How does a protein grip a surface made largely of greasy side chains? Such a surface rewards close packing and offers few polar partners beyond its backbone, so shape matters as much as chemistry. Here the target is a PRC-barrel domain-containing protein from Alphaproteobacteria, and the binder is a nanobody.

Target sequence: MRSVREVTGYYVHAKDGNIGHLEEFVVDTDAWVIRYVAIDTVNWWPGKQVIISPTALTGVSWGKRTVDVDLTRDQVQGVPEYRPGQMVDRAYEASYHDYYGYPYYWK

Starting binder: QVQLVESGGGLVQSGDSLRLSCTASGRISSTYDMGWYRQAPGKRRELVADILLFGLIVYADSVKGRFTISRDNTKDTVYLQMNSLKPEDTAVYYCNARNSLTGESYWGKGTQVTVSS

This is the structural model for those sequences.
Amino acid sequence: MRSVREVTGYYVHAKDGNIGHLEEFVVDTDAWVIRYVAIDTVNWWPGKQVIISPTALTGVSWGKRTVDVDLTRDQVQGVPEYRPGQMVDRAYEASYHDYYGYPYYWK
Amino acid sequence: QVQLVESGGGLVQSGDSLRLSCTASGRISSTYDMGWYRQAPGKRRELVADILLFGLIVYADSVKGRFTISRDNTKDTVYLQMNSLKPEDTAVYYCNARNSLTGESYWGKGTQVTVSS
């Protein structure tokens, strides 16, 4: 896994409001896929960096630079604690996928 | 069913440029990464450049600064501009489209790039 900081200009919309913009990407360098995106929550949840699996995506608009996710703000806040700059290891990934009921992509 | 068609390969001299293109014949959704891999004789297929979800671009270290990848989503086409070509860039270049969520993958037939010294 490698964290890549990139300002893409994408804004992220939860079901009940904006949750910020894409700031960092957790890339699987064996499979060359994005496993998680990190979001700058701006004023919505100060001092927190939120990560979201692309499994939650319901829509991506390249023209509008928007991403819709099938989560509420409360669901995003309930995720296992993630600290800015934390390495995403398998233990954290398992907790994350268990919380949302997502299948493990590594099995 | 998606078919990928590469073009732009050929024989060039060291220091020359080439531009590869790859067009998908079927509709590619926004969740597909598109990129280029290459394979030289006796070597494993390796990443050259990839445009991931959200437009994130990654390059192999050996081509960074010389190659530029771009994508035209209105035509489902990806391009690879190859500048300052070297003999070690000689390989068959394959276009790839891979669904980021499912892992479903399509490969082109490849286009030969040969760089003579």

All structures and binding effects are computed, not measured, and may be mistaken. Numbering runs sequentially along each chain rather than following an antibody scheme. Mutations are always in the binder, and each candidate is built on and compared with the running best, initially the starting binder.

## Candidate 1

Binder R98, in CDR3, rests against target V33. Is R to K at position 98 an upgrade?

Prediction: Yes, an upgrade, and it becomes the running best. Lysine keeps the V33 contact and hydrogen bonds to the backbone of target A31 and W32. Its compact charged tip probably suits that backbone better than arginine's broad one.

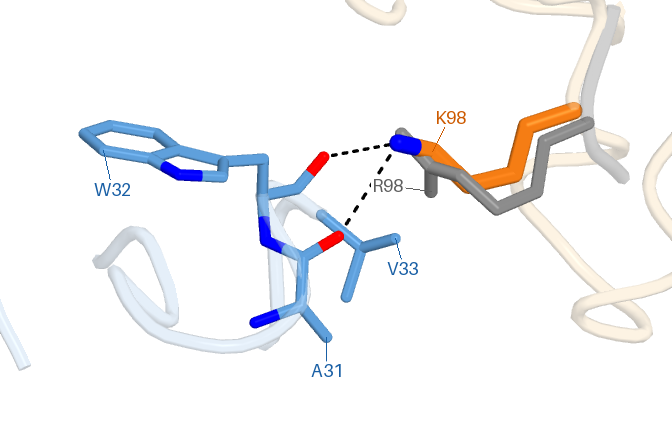
R to K at position 98 beside target A31, W32 and V33, with the old side chain gray, the new one orange and target residues blue. Only one of the repeated predictions is pictured each time, with dashes for its possible hydrogen bonds; the text goes by what most predictions agree on, which may be fewer bonds.

## Candidate 2

Binder S30, in CDR1, lies against target W62 and hydrogen bonds to it. What happens to binding with S to Y at position 30?

Prediction: Binding stays put, and so does the running best. Tyrosine covers target G59, V60 and W62 but gives up the hydrogen bond, plausibly an even trade.

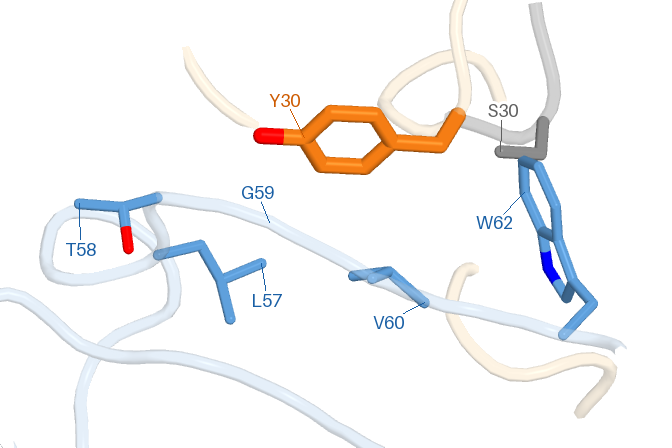
S to Y at position 30, near target G59, V60 and W62.

## Candidate 3

Binder L56, in CDR2, contacts target E6, F25 and I34. Does the variant with L to Y at position 56 hold on more tightly?

Prediction: Seemingly not; its grip loosens. Tyrosine reaches target V4 and V27 but leaves I34, while binder L52 loses V27. The ring may crowd a neighbour that already fits.

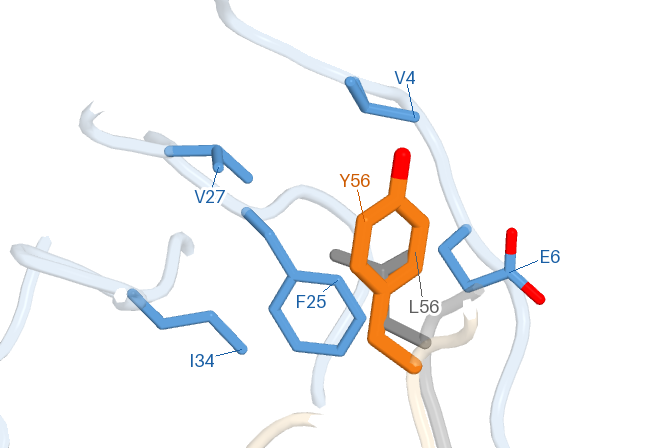
L to Y at position 56, among target V4, E6, F25, V27 and I34.

## Candidate 4

Binder S30 bonds to target W62, and K98 to the backbone of target A31 and W32. Is S to I at position 30, with K to R at position 98, an upgrade?

Prediction: No, a downgrade. Isoleucine packs against target G59, V60 and W62 without a hydrogen bond. Arginine engages W32 but loses A31 and V33. Undoing candidate 1 is the likely cost, though isoleucine may contribute.

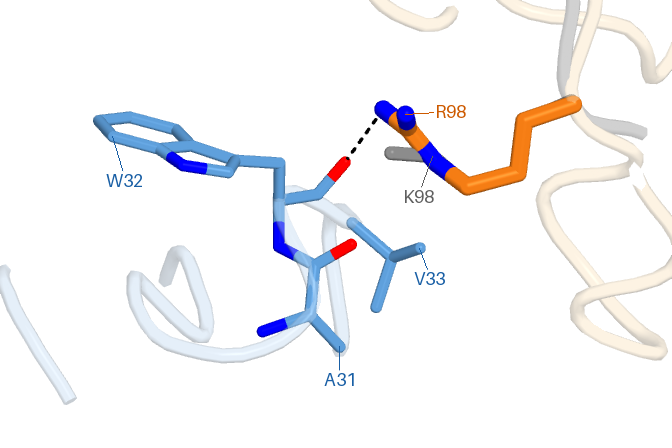
K to R at position 98, beside target A31, W32 and V33.

## Candidate 5

Binder D33, in CDR1, grazes target W32, and G103, in CDR3, has no lasting contact. What happens to binding with D to I at position 33 and G to L at position 103?

Prediction: Binding increases, and both mutations join the running best. Leucine covers target A31 and V33, while isoleucine only brushes W32 and V33. Binder S30 trades its packing against target W62 for a backbone hydrogen bond, and binder F54 gains one to target T8. Added nonpolar contact or the removed charge could each explain the gain.

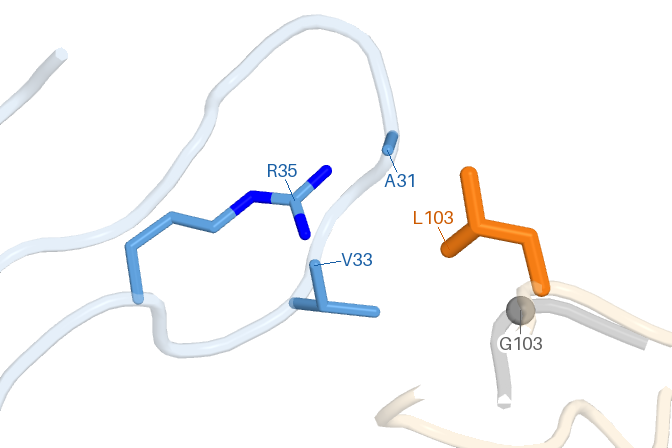
G to L at position 103, near target A31, V33 and R35.

## Candidate 6

Binder S30 now meets target V60 and W62, T31 skims target L57, and S105 has no stable partner. Do S to R at position 30, T to L at position 31 and S to D at position 105 tighten the hold?

Prediction: Seemingly not; the grip loosens sharply. No reliable bound arrangement emerges, so contacts cannot show which mutation is responsible.

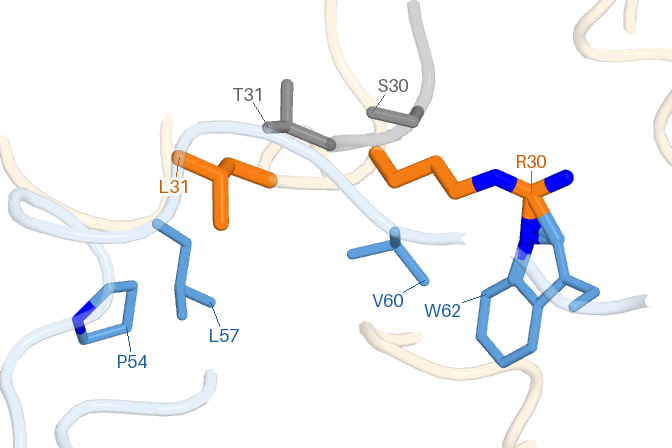
S to R at position 30 and T to L at position 31, near target L57, V60 and W62.

## Candidate 7

Binder S30 sits by target V60 and W62, L53 lightly touches target I34, P54, L57 and W62, and S100 grazes target V33. Are S to K at position 30, L to M at position 53 and S to K at position 100 an upgrade together?

Prediction: No, a large downgrade, with the binder's placement uncertain. Two new charges beside nonpolar surface may be costly, but none of the mutations is tested alone.

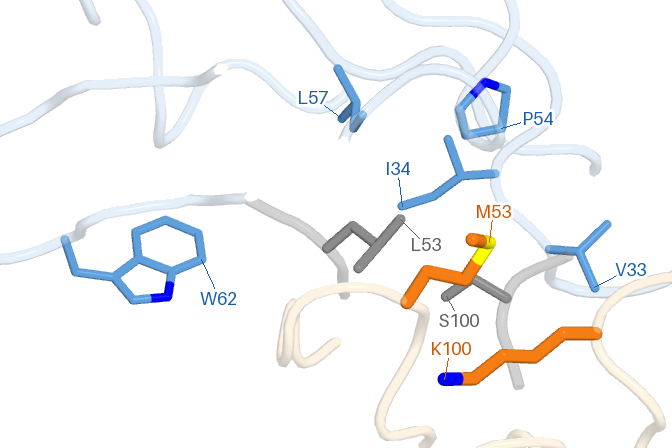
L to M at position 53 and S to K at position 100, near target V33, I34, P54 and W62.

## Candidate 8

Binder K98 bonds to the backbone of target A31 and leans on V33. What happens to binding with K to S at position 98?

Prediction: Binding decreases steeply, and no dependable complex forms. Serine is probably too short to replace either lysine's hydrogen bond or the packing that both lysine and arginine can supply.

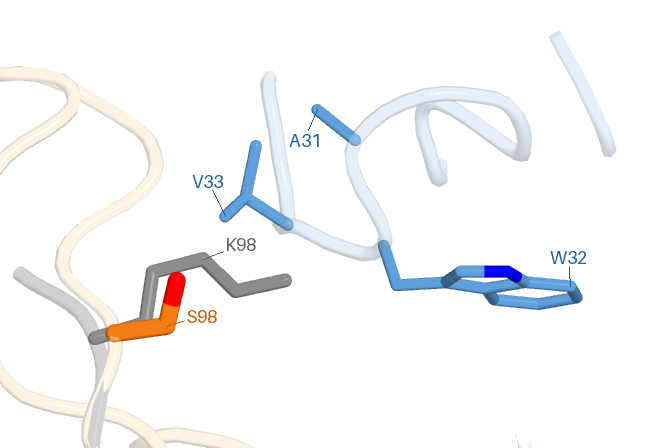
K to S at position 98, laid onto the earlier pose beside target A31, W32 and V33.

## Candidate 9

Binder S30 contacts target V60 and W62, and T31 skims target L57. Does the variant with just S to R at position 30 and T to L at position 31 hold on more tightly?

Prediction: Seemingly not; its grip is far looser, with no trustworthy placement. This pair is therefore enough to cause a loss like candidate 6's, at least while the binder carries I33.

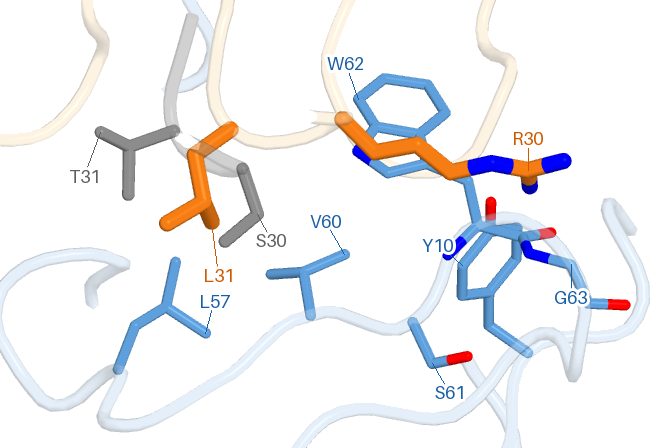
S to R at position 30 and T to L at position 31, laid onto the earlier pose near target L57, V60 and W62.

## Candidate 10

Binder S29 has no regular partner, T31 skims target L57, and I33 brushes target W32 and V33. Are S to D at position 29, T to L at position 31 and I to N at position 33 an upgrade?

Prediction: No, more of a sidegrade, and none is kept. Asparagine bonds to the backbone of target W32, while the other two add little contact. Binder L53 gains target P54, but binder S30 and F54 lose their backbone bonds and K98 leaves target V33. Gains and losses appear to cancel.

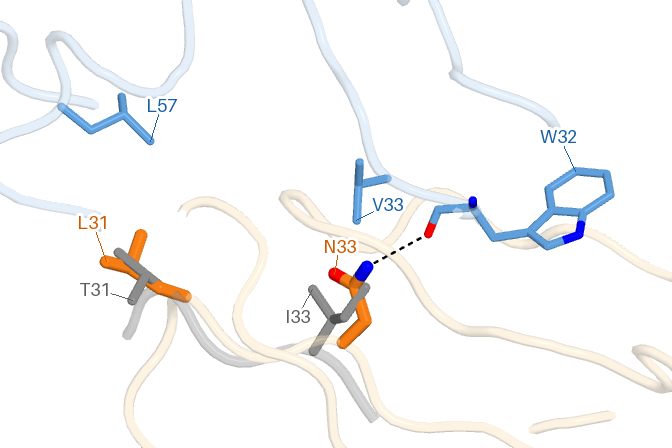
I to N at position 33 and T to L at position 31, near target W32, V33 and L57.

## Candidate 11

Binder S29 is free of the target, while S30 meets target V60 and W62. What happens to binding with S to D at position 29 and S to R at position 30?

Prediction: Binding decreases greatly. Aspartate finds no partner, and arginine packs against W62 alone. Binder F54 loses its bond to target T8, and K98 leaves target V33, while binder I33 and L56 gain some packing. These modest shifts do not explain so large a drop.

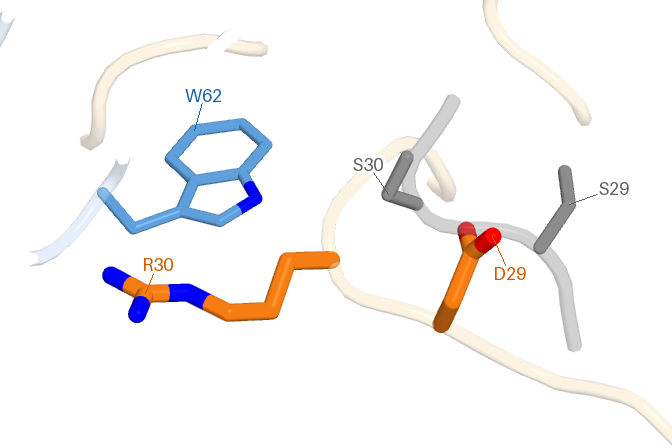
S to R at position 30 and S to D at position 29, near target W62, with the old binder laid onto the new pose.

## Candidate 12

Binder F54, in CDR2, nestles among target Y10, L22, F25, I34, V37, L57 and V67. Binder S30 meets target V60 and W62, and V58 meets target W32. Do S to A at position 30, F to Y at position 54 and V to Y at position 58 tighten the hold?

Prediction: Seemingly not; the grip weakens drastically, and no clear binding position emerges. Burying a hydroxyl in F54's greasy pocket is a plausible cause, but the other mutations could matter too.

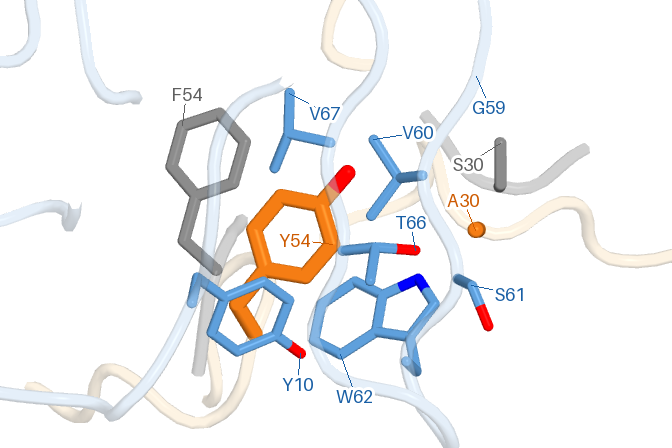
F to Y at position 54 and S to A at position 30, laid onto the earlier pose near target Y10, W62 and V67.

## Candidate 13

Binder V58, in CDR2, presses against target W32. Is V to Q at position 58 an upgrade?

Prediction: No, a severe downgrade, without a reliable complex. A compact nonpolar side chain probably fits against the tryptophan better than a longer, polar one.

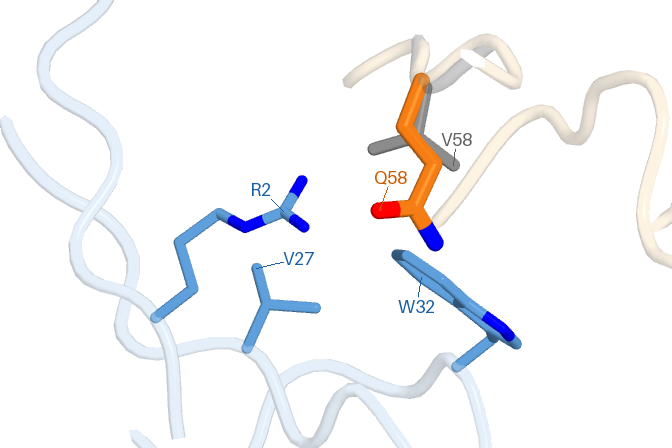
V to Q at position 58, laid onto the earlier pose near target R2, V27 and W32.

## Candidate 14

Binder Y32, in CDR1, only grazes target W62. What happens to binding with Y to M at position 32?

Prediction: Binding decreases. Methionine makes no lasting target contact, binder S30 and F54 lose their backbone bonds, and L103 leaves target A31. These indirect effects suggest that tyrosine supports the binder's loops.

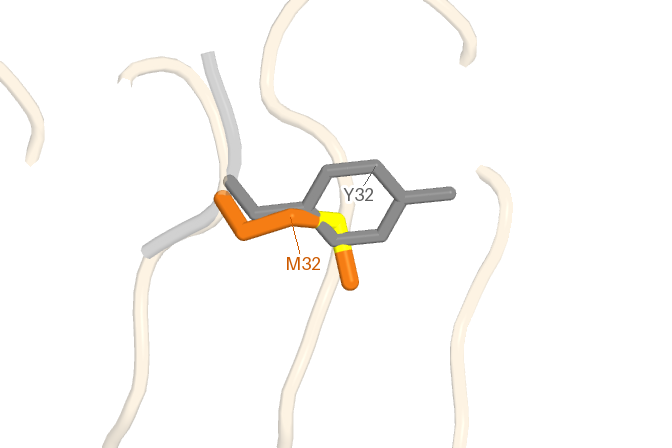
Y to M at position 32, with no target residue close enough to draw.

## Candidate 15

Binder Y32 still just brushes target W62. Does the variant with Y to S at position 32 hold on more tightly?

Prediction: Seemingly not; its grip loosens greatly. Serine has no steady partner, binder F54 loses its bond to target T8, and both K98 and L103 lose target A31. Being smaller than methionine, serine probably provides even less loop support.

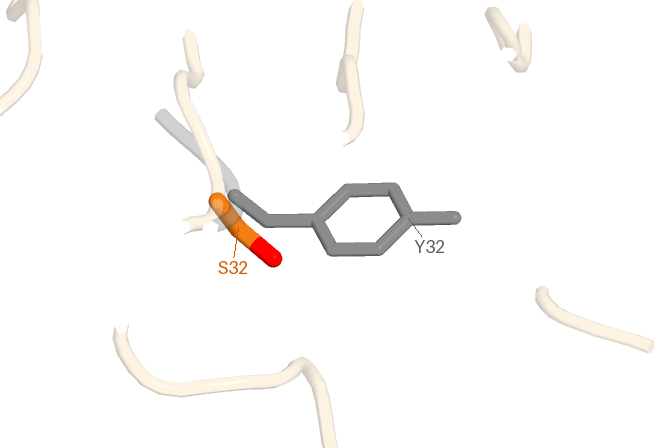
Y to S at position 32, with no target residue near enough to show.

## Candidate 16

Binder S30 meets target V60 and W62, T31 skims target L57, and I33 brushes target W32 and V33. Are S to R at position 30, T to L at position 31 and I to N at position 33 an upgrade?

Prediction: Yes, an upgrade, and all three enter the running best. Arginine and leucine pack against W62, and asparagine bonds to the W32 backbone. The gain comes despite binder F54 losing target T8 and I34, and L103 losing target A31. Only N33 separates this design from candidate 9, so its bond may anchor CDR1 where the larger residues can fit.

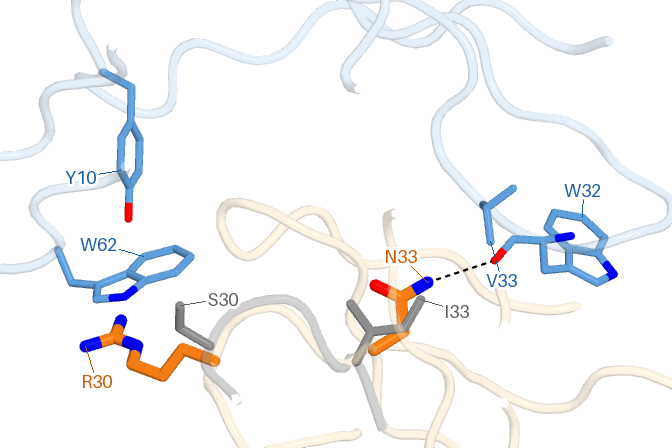
S to R at position 30 and I to N at position 33, near target W32, V33 and W62, with the old binder laid onto the new pose.

## Candidate 17

Binder L101, in CDR3, packs against target P54. What happens to binding with L to M at position 101?

Prediction: Binding decreases. Methionine hardly reaches the proline, and binder K98 loses target V33. Branched leucine may seat the loop more firmly than a flexible chain does.

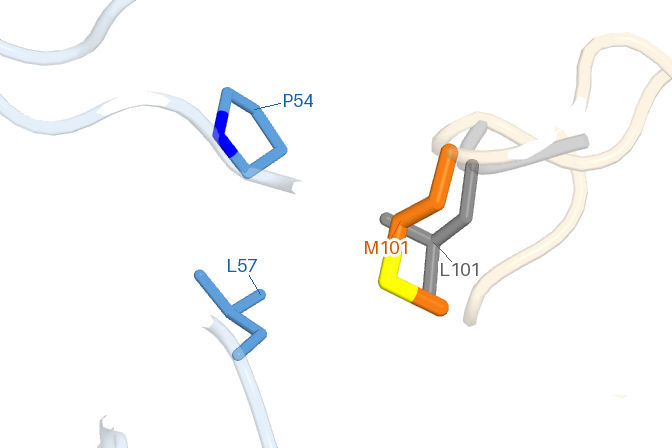
L to M at position 101, near target P54 and L57.

## Candidate 18

Binder L31 contacts target W62, L52 contacts target V27 and I34, and F54 sits among target Y10, L22, F25 and V67. Do L to F at position 31, L to P at position 52 and F to W at position 54 tighten the hold?

Prediction: Seemingly not; the grip is much weaker and the placement unresolved. Proline could distort CDR2 and tryptophan could overfill the pocket, but the three effects cannot be separated.

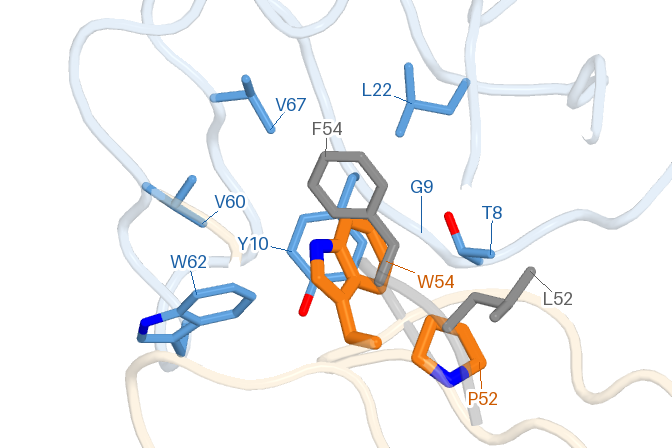
F to W at position 54 and L to P at position 52, laid onto the earlier pose near target Y10, L22 and V67.

## What the target wants

The overall best is candidate 16, confidently modelled and predicted to bind far better than the start. It carries S to R at position 30, T to L at position 31, D to N at position 33, R to K at position 98 and G to L at position 103.

Final binder: QVQLVESGGGLVQSGDSLRLSCTASGRISRLYNMGWYRQAPGKRRELVADILLFGLIVYADSVKGRFTISRDNTKDTVYLQMNSLKPEDTAVYYCNAKNSLTLESYWGKGTQVTVSS

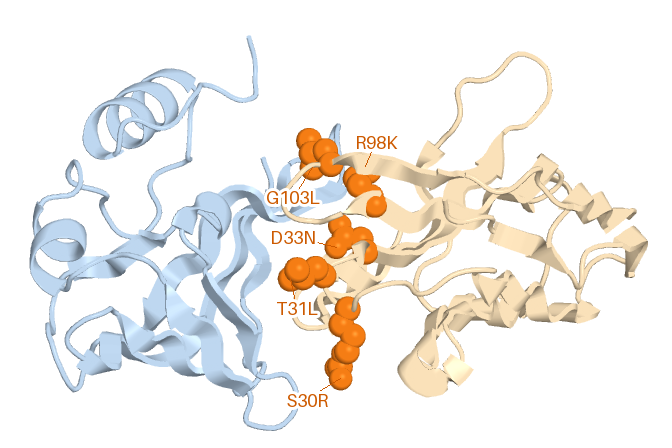
The final complex, with the target pale blue, the binder pale orange and side chains that differ from the start as orange spheres.

The predictions favor a closely fitted nonpolar core. Binder F54 fills the pocket of target Y10, L22, F25 and V67, with L52 and L56 alongside on target I34. Binder V58, Y37 and L47 meet target W32, and leucines at 101 and 103 cover target P54 and V33.

They also favor polar groups that reach the target's backbone: binder K98 to A31, and binder N33 to W32. Binder R30 and L31 join L53 against target W62, but the pair is favored only in combination with N33. Binder Y32 is worth keeping, apparently for support.

The predictions argue against tyrosine at binder position 56, glutamine at 58, serine or arginine at 98, methionine at 101 and smaller residues at 32. Replacing F54 also looks risky, although it is only tried alongside other mutations.